# Nanobody mutations at the BAZ2B bromodomain

Our target is the bromodomain of chicken BAZ2B, or bromodomain adjacent to zinc finger domain protein 2B.

Target sequence: RDDSKDLAICSMILSELETHEDAWPFLLPVNLKLVPGYKKVIKKPMDFSTIRDKLTSGQYPNVEAFSLDVRLVFDNCETFNEDDSDIGRAGHNMRKYFEKKWTEI

Starting nanobody, numbered sequentially along the chain: EVQLVESGGGLVQPGGSLTLSCAASGSTISTFLLAWYRQAPGKKRELVAGINTESRTAYMDSVKGRFTISRDNAKNSVYLQMNSLRAEDTAVYYCAALIYAPSSKRYWGQGTLVTVSS

Predicted starting complex, target first:
């Protein structure tokens, strides 16, 4: 696999995630002071803005590390939120969207 | 229970500016995630900008540097400043609000039309 385009591919996929209509609960970090119980239940919070920062500062050694952080956003969502809530449903939709895009690269 | 009413849409020339406002009633917005969406004819609704409870913001790529989302919790309002408008920005713009909680539901405004026409 040609690694020279990995940053651009991840950046493109992240941009597609960020503009999805169901993305908005995941764009920015969950506020641990305003969301009761989140810090105790979710051991490693993650969101798209944090992933963007890590990507642009060279903190991902490979595309697999990027994909793990993206999946962590959706795993955290599923752990904390009811499946039939607006946020829970958004997380399931975003995971399906990401995995389709990820398979096509 | 929460009602959102958008205003400030209209007809503007390319390169022009508009400020959209969204007034909330029925509850205070201080604990809400707030966003602006838009939907052009024949296209799916897309997220334009979001702002969290700590006023951190995110934008879709095509509007970065041109649009600014802000919130005024004292006036129970959220705003979208739109500068350097292009024909592609023509759409109905919607305000949305969400409390982050396990059983949360999203609230939507009715929309305000922005037309960018030369």
């Amino acid at each position: 696999r040609d690694d020279s385009k990995d940053l651009a591919i991840c950046s493109m996929i992240l941009s597609e995630l960020e503009t999805h209509e169901d993305a908005w609960p995941f764009l920015l970090p969950v506020n641990l002071k305003l969301v009761p119980g989140y810090k105790k239940v979710i051991k490693k919070p993650m969101d798209f803005s944090t992933i963007r920062d890590k990507l642009t500062s060279g903190q991902y050694p490979n595309v697999e590390a990027f994909s793990l952080d993206v999946r962590l956003v959706f795993d955290n969502c599923e752990t904390f939120n009811e499946d039939d809530s607006d946020i829970g449903r958004a997380g399931h939709n975003m995971r399906k969207y990401f995995e389709k895009k990820w398979t096509e690269i | 229970e929460v009602q959102l009413v958008e205003s400030g849409g209209g007809l503007v020339q390319p390169g022009g500016s508009l400020t959209l406002s969204c007034a909330a009633s029925g509850s205070t917005i201080s604990t809400f995630l707030l966003a602006w969406y838009r939907q052009a004819p024949g296209k799916k609704r897309e997220l334009v900008a979001g702002i969290n409870t700590e006023s951190r913001t995110a934008y879709m790529d095509s509007v970065k540097g041109r649009f600014t989302i802000s919130r005024d919790n004292a006036k129970n309002s959220v705003y979208l400043q739109m500068n350097s408008l292009r024909a592609e920005d023509t759409a109905v713009y919607y305000c949305a609000a969400l409390i982050y909680a396990p059983s949360s539901k999203r609230y939507w405004g009715q929309g305000t039309l922005v037309t960018v026409s030369s």

Every structure and binding change here is a model's prediction, and none is an experimental observation.

## The CDR loops and their target partners

We begin with Y100D, in the binder's CDR3, and it is computed to be strongly unfavorable. Tyr100 nestles among the target's Val30, Val35, Tyr38, Phe80 and Ile87 and hydrogen bonds to Asn81. With aspartate, the model cannot place the binder reliably. A short, charged side chain probably suits this largely hydrophobic pocket poorly.

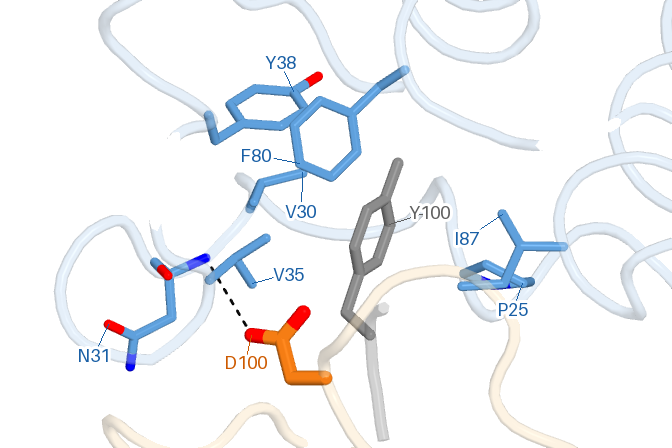
Y100D near target Val30, Val35, Tyr38, Phe80 and Ile87, with the old side chain gray, the new one orange and target residues blue. Only one of the repeated predictions is pictured each time, with dashes for its possible hydrogen bonds; a bond that most other predictions lack is treated as absent in the text.

Our next step, L33E+R56W+S104L, touches all three CDRs and is computed to be very unfavorable. Beforehand, Leu33 rests on target Trp24 and Arg56 on target Leu28, while Ser104 meets target Ile87 and shares a backbone hydrogen bond with Asp86. Afterward there is no dependable bound structure, and we cannot blame any single mutation.

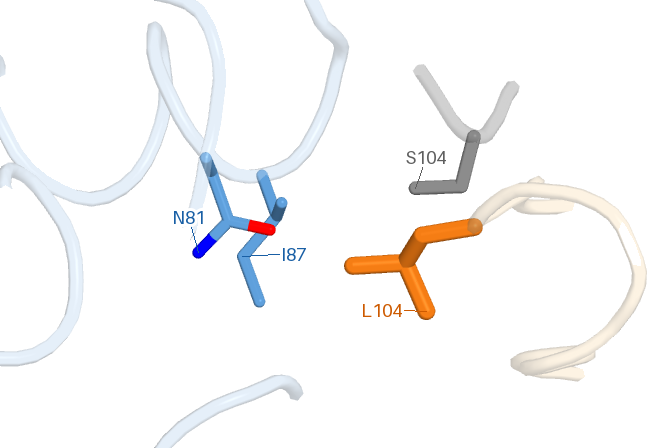
S104L beside target Asn81 and Ile87.

Now take Y100T. The computed effect is strongly unfavorable. Threonine still reaches target Val35 and Ile87, but it gives up Val30, Tyr38, Phe80 and the hydrogen bond to Asn81. A hydroxyl alone seems insufficient: the pocket appears to need tyrosine's bulk and reach as well.

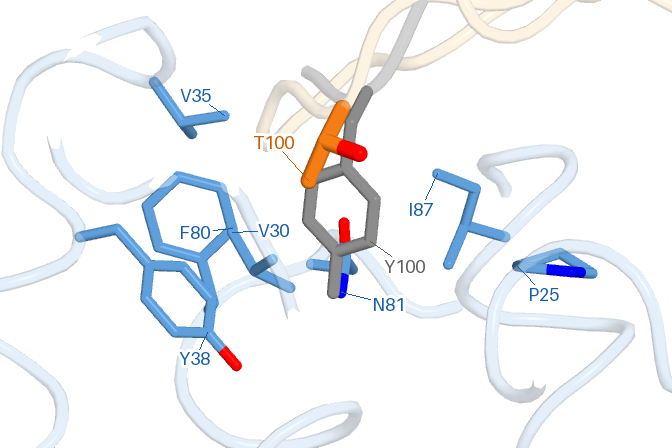
Y100T among target Val30, Val35, Tyr38, Phe80, Asn81 and Ile87.

N52I+E54I+L98M is computed to be unfavorable by a wide margin. In the current lead's CDR2, Asn52 lies against target Leu28 and Glu54 hydrogen bonds to target Asn31. In CDR3, Leu98 spans target Trp24, Pro25 and Ile87. Isoleucine cannot supply a side-chain hydrogen bond, which may matter, but with three mutations and no trustworthy pose, the cause stays open.

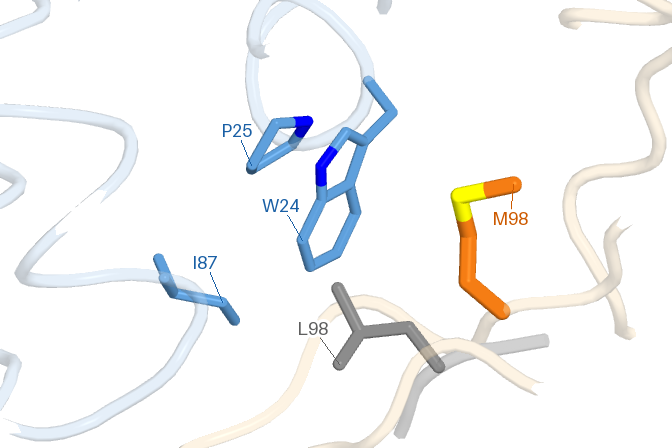
L98M with target Trp24, Pro25 and Ile87.

Then comes T57I+P102M, computed to be highly unfavorable. Thr57 in CDR2 only grazes target Leu28. Pro102 in CDR3 sits against target Phe80, and its backbone hydrogen bonds to Glu82 and Ser85. The mutant's placement is uncertain. Proline's rigidity may hold the loop in shape for those bonds, although this pair does not test that separately.

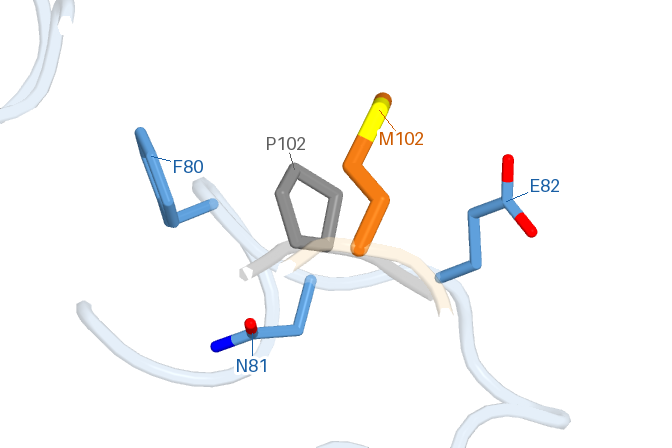
P102M next to target Phe80, Asn81 and Glu82.

## Around the target's Trp24

In CDR1, L33D+L34W is computed to be unfavorable. Leu33 leans on target Trp24 and Leu34 just brushes it, whereas neither replacement keeps a steady contact with the target. Losing nonpolar cover for the tryptophan is a plausible explanation, though we cannot divide the cost between the two mutations.

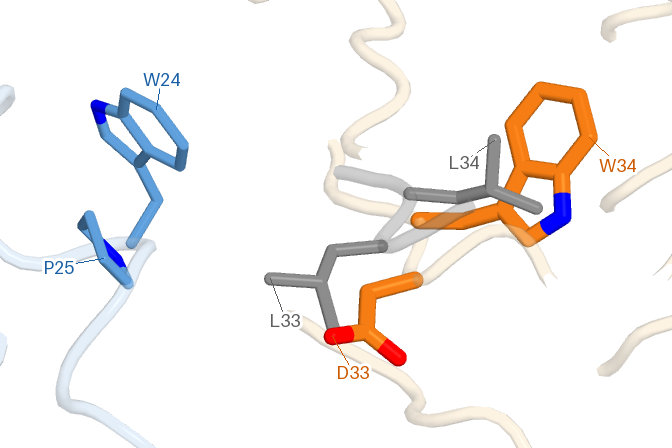
L33D+L34W near target Trp24 and Pro25.

What about L98N alone? It is computed to be strongly unfavorable. Asparagine retains leucine's contact with target Trp24 but loses Pro25 and Ile87. A polar amide is presumably a poor match for this nonpolar patch. The starting nanobody is still our current lead.

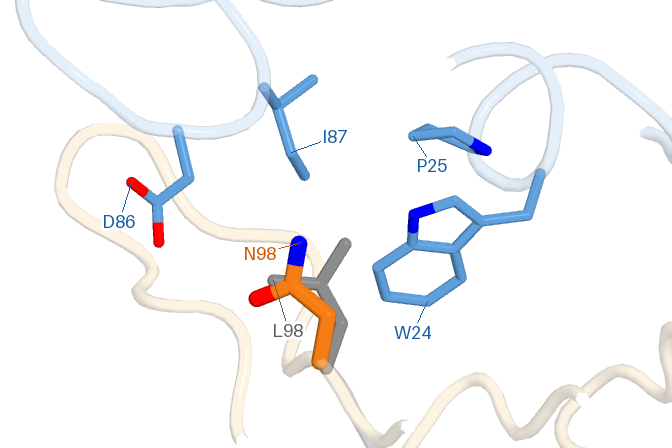
L98N with target Trp24, Pro25, Asp86 and Ile87.

G50F, in CDR2, is computed to be favorable. Glycine has no side chain and makes no lasting contact here, while phenylalanine reaches target Trp24, Leu27 and Leu28. The ring likely fills spare room over a hydrophobic surface. This variant becomes the current lead.

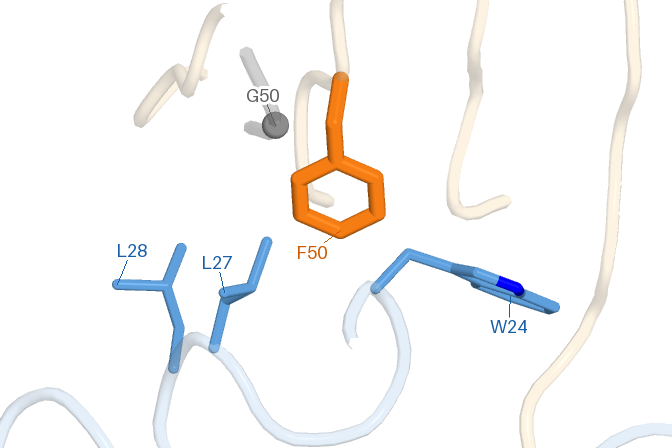
G50F beside target Trp24, Leu27 and Leu28.

From there we take L33M+F50G+R106Y, and the computed result is strongly favorable. Met33 settles against target Trp24, which Leu33 only skims in the Phe50 design. Returning to Gly50 gives up the phenylalanine's packing. In CDR3, Tyr106 keeps arginine's contact with target Trp24 and its backbone hydrogen bond to Asp86, and adds packing against Asp86. Binder Leu98, meanwhile, trades target Trp24 for Pro25.

This step alone cannot assign the credit, but it shows that Phe50 is dispensable in this combination. We carry all three mutations forward.

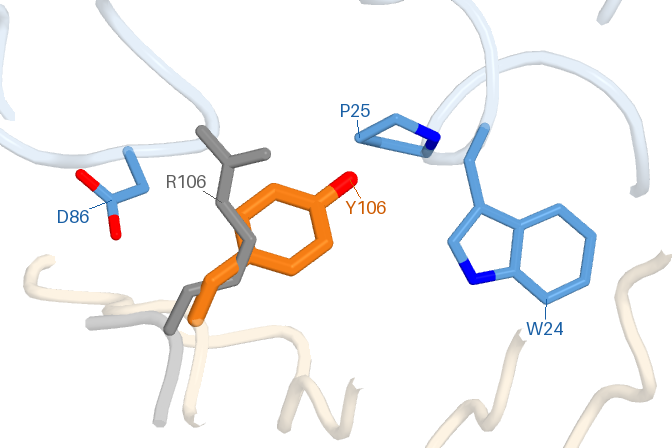
R106Y with target Trp24, Pro25 and Asp86.

## CDR3 and the rim of the site

R56N+A101S is computed to be favorable. Arg56 lies against target Leu28 and, in this design, hydrogen bonds to target Ser49; Asn56 keeps only a glancing contact with Leu28. Ser101, like the alanine before it, just skirts target Phe80, Asn81 and Ile87. The contacts do not explain the gain. Both mutations join the current lead.

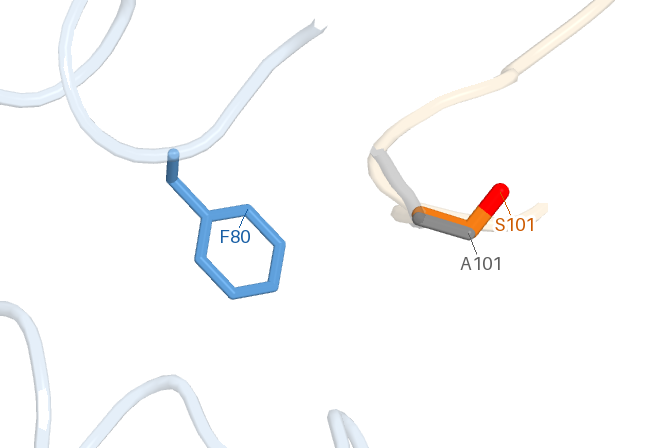
A101S beside target Phe80.

Next is Y106I, which is computed to be unfavorable. Isoleucine preserves the backbone hydrogen bond and the packing with target Asp86 but loses Trp24. Binder Tyr37 and Ala96 now touch that tryptophan, and Tyr37 hydrogen bonds to the backbone of target Glu21. Those additions apparently cannot make up for the tyrosine ring.

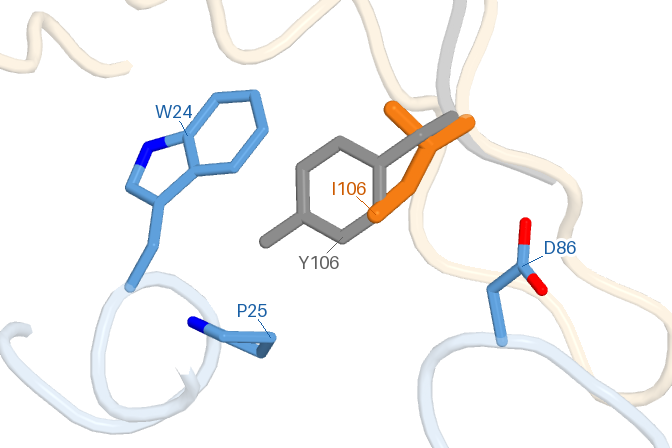
Y106I near target Trp24, Pro25 and Asp86.

Y106R restores the original residue, and the computed change is strongly unfavorable. Arginine also holds on to target Asp86 while losing Trp24 in this background. Because this is a single reversion, it isolates Tyr106 as an important contributor to the current lead. A flat aromatic ring may fit against the tryptophan better than a flexible, charged chain does.

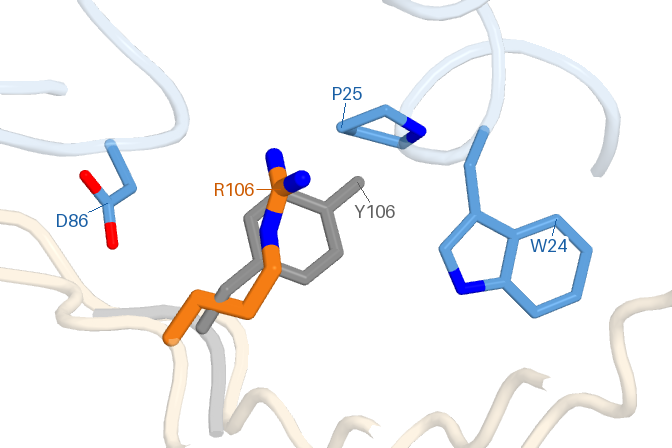
Y106R alongside target Trp24, Pro25 and Asp86.

With M33V+Y106L, the computed outcome is very unfavorable. Leu106 keeps the same target partners as tyrosine, Trp24 and Asp86, but the shorter Val33 loses methionine's hold on Trp24. Binder Tyr37 gains contacts with target Glu21 and Trp24. The cost could come from lost reach at 33, lost aromatic character at 106, or both, since touching the same residues need not mean fitting them equally well.

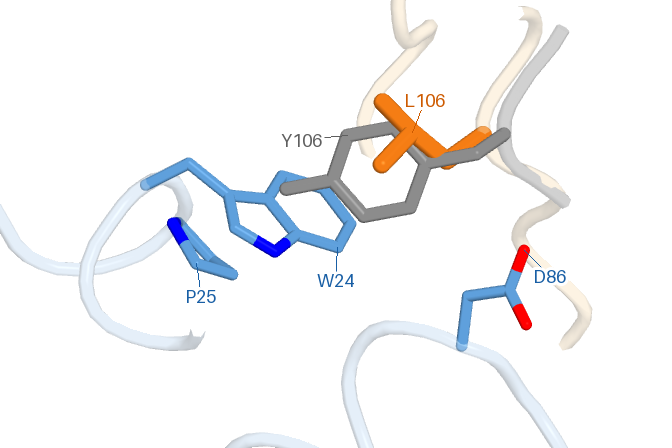
Y106L with target Trp24, Pro25 and Asp86.

The step M33L+S101T+Y106R is computed to be strongly unfavorable. Leu33 still meets target Trp24, and Thr101 stays peripheral. Arg106 keeps only its backbone hydrogen bond to target Asp86, and binder Tyr100 stops packing against target Asn81. New contacts from binder Glu54 to target Asn31, and from binder Asn56 to target Leu28, do not compensate. The arginine could account for the loss, given its effect alone.

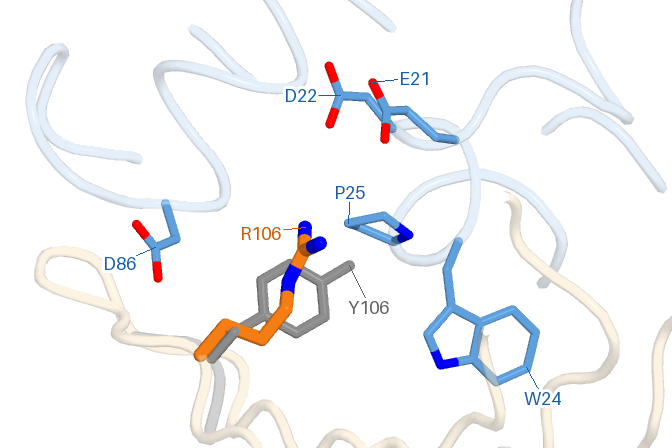
Y106R among target Glu21, Asp22, Trp24, Pro25 and Asp86.

Consider S101F, computed to be unfavorable by a large margin. Where serine makes only light contact, phenylalanine reaches target Pro36. Its neighbor Tyr100, however, loses target Tyr38, Phe80 and the hydrogen bond to Asn81, bonding instead to the backbone of Pro25, while binder Ser104 takes up Asn81. The bulky ring seems to gain its own contact by unseating Tyr100.

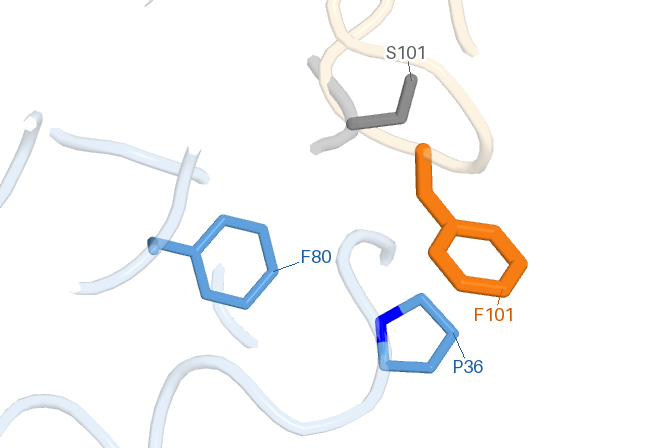
S101F near target Pro36 and Phe80.

S101T+Y106R is computed to be highly unfavorable. Thr101 makes the same faint contacts as serine. Arg106 retains target Asp86 and forms a salt bridge with Asp22, but loses Trp24. Binder Tyr37 and Asn56 also pick up target Glu21 and Leu28, respectively. Even with a salt bridge, arginine appears unable to replace tyrosine, though threonine's share is not isolated.

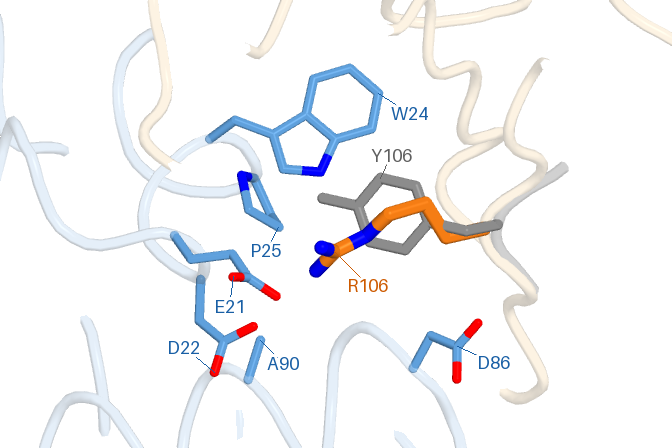
Y106R with target Glu21, Asp22, Trp24, Asp86 and Ala90.

## The interface as a whole

Our best design carries L33M+R56N+A101S+R106Y, a combination computed to be strongly favorable relative to the start, with a confidently predicted interface.

Its sequence: EVQLVESGGGLVQPGGSLTLSCAASGSTISTFMLAWYRQAPGKKRELVAGINTESNTAYMDSVKGRFTISRDNAKNSVYLQMNSLRAEDTAVYYCAALIYSPSSKYYWGQGTLVTVSS

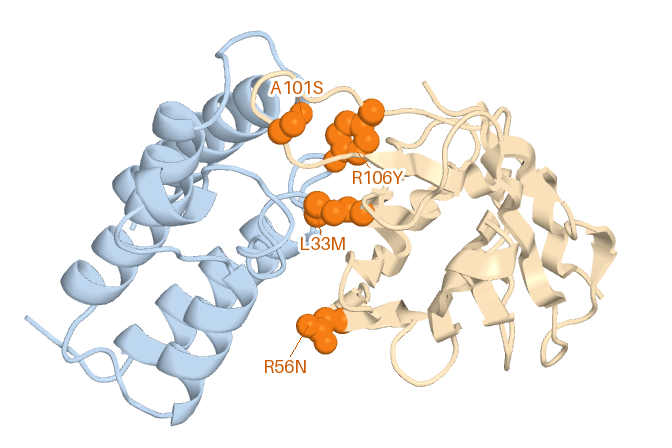
The final complex, with the target pale blue, the binder pale orange and the side chains that differ from the start as orange spheres.

So what does this target want? The predictions favor two tyrosines in the binder's CDR3. Tyr100 fills the hydrophobic pocket and hydrogen bonds to target Asn81, while Tyr106 lies against target Trp24 and Asp86. They also favor nonpolar side chains with enough reach nearby: leucine at 98 for target Pro25 and Ile87, and probably methionine or leucine at 33 for target Trp24, although position 33 is never changed alone.

The favored design keeps the backbone hydrogen bonds of binder Pro102 and Ser104, along with CDR2's contacts to target Leu28 and Asn31, but the evidence for these comes only from combined mutations. Binder position 101 appears best kept small.

The predictions argue against short or charged replacements for either tyrosine, a polar residue at 98, and bulk at 101. Above all, they disfavor gaining a contact at the rim if it costs either tyrosine its packing.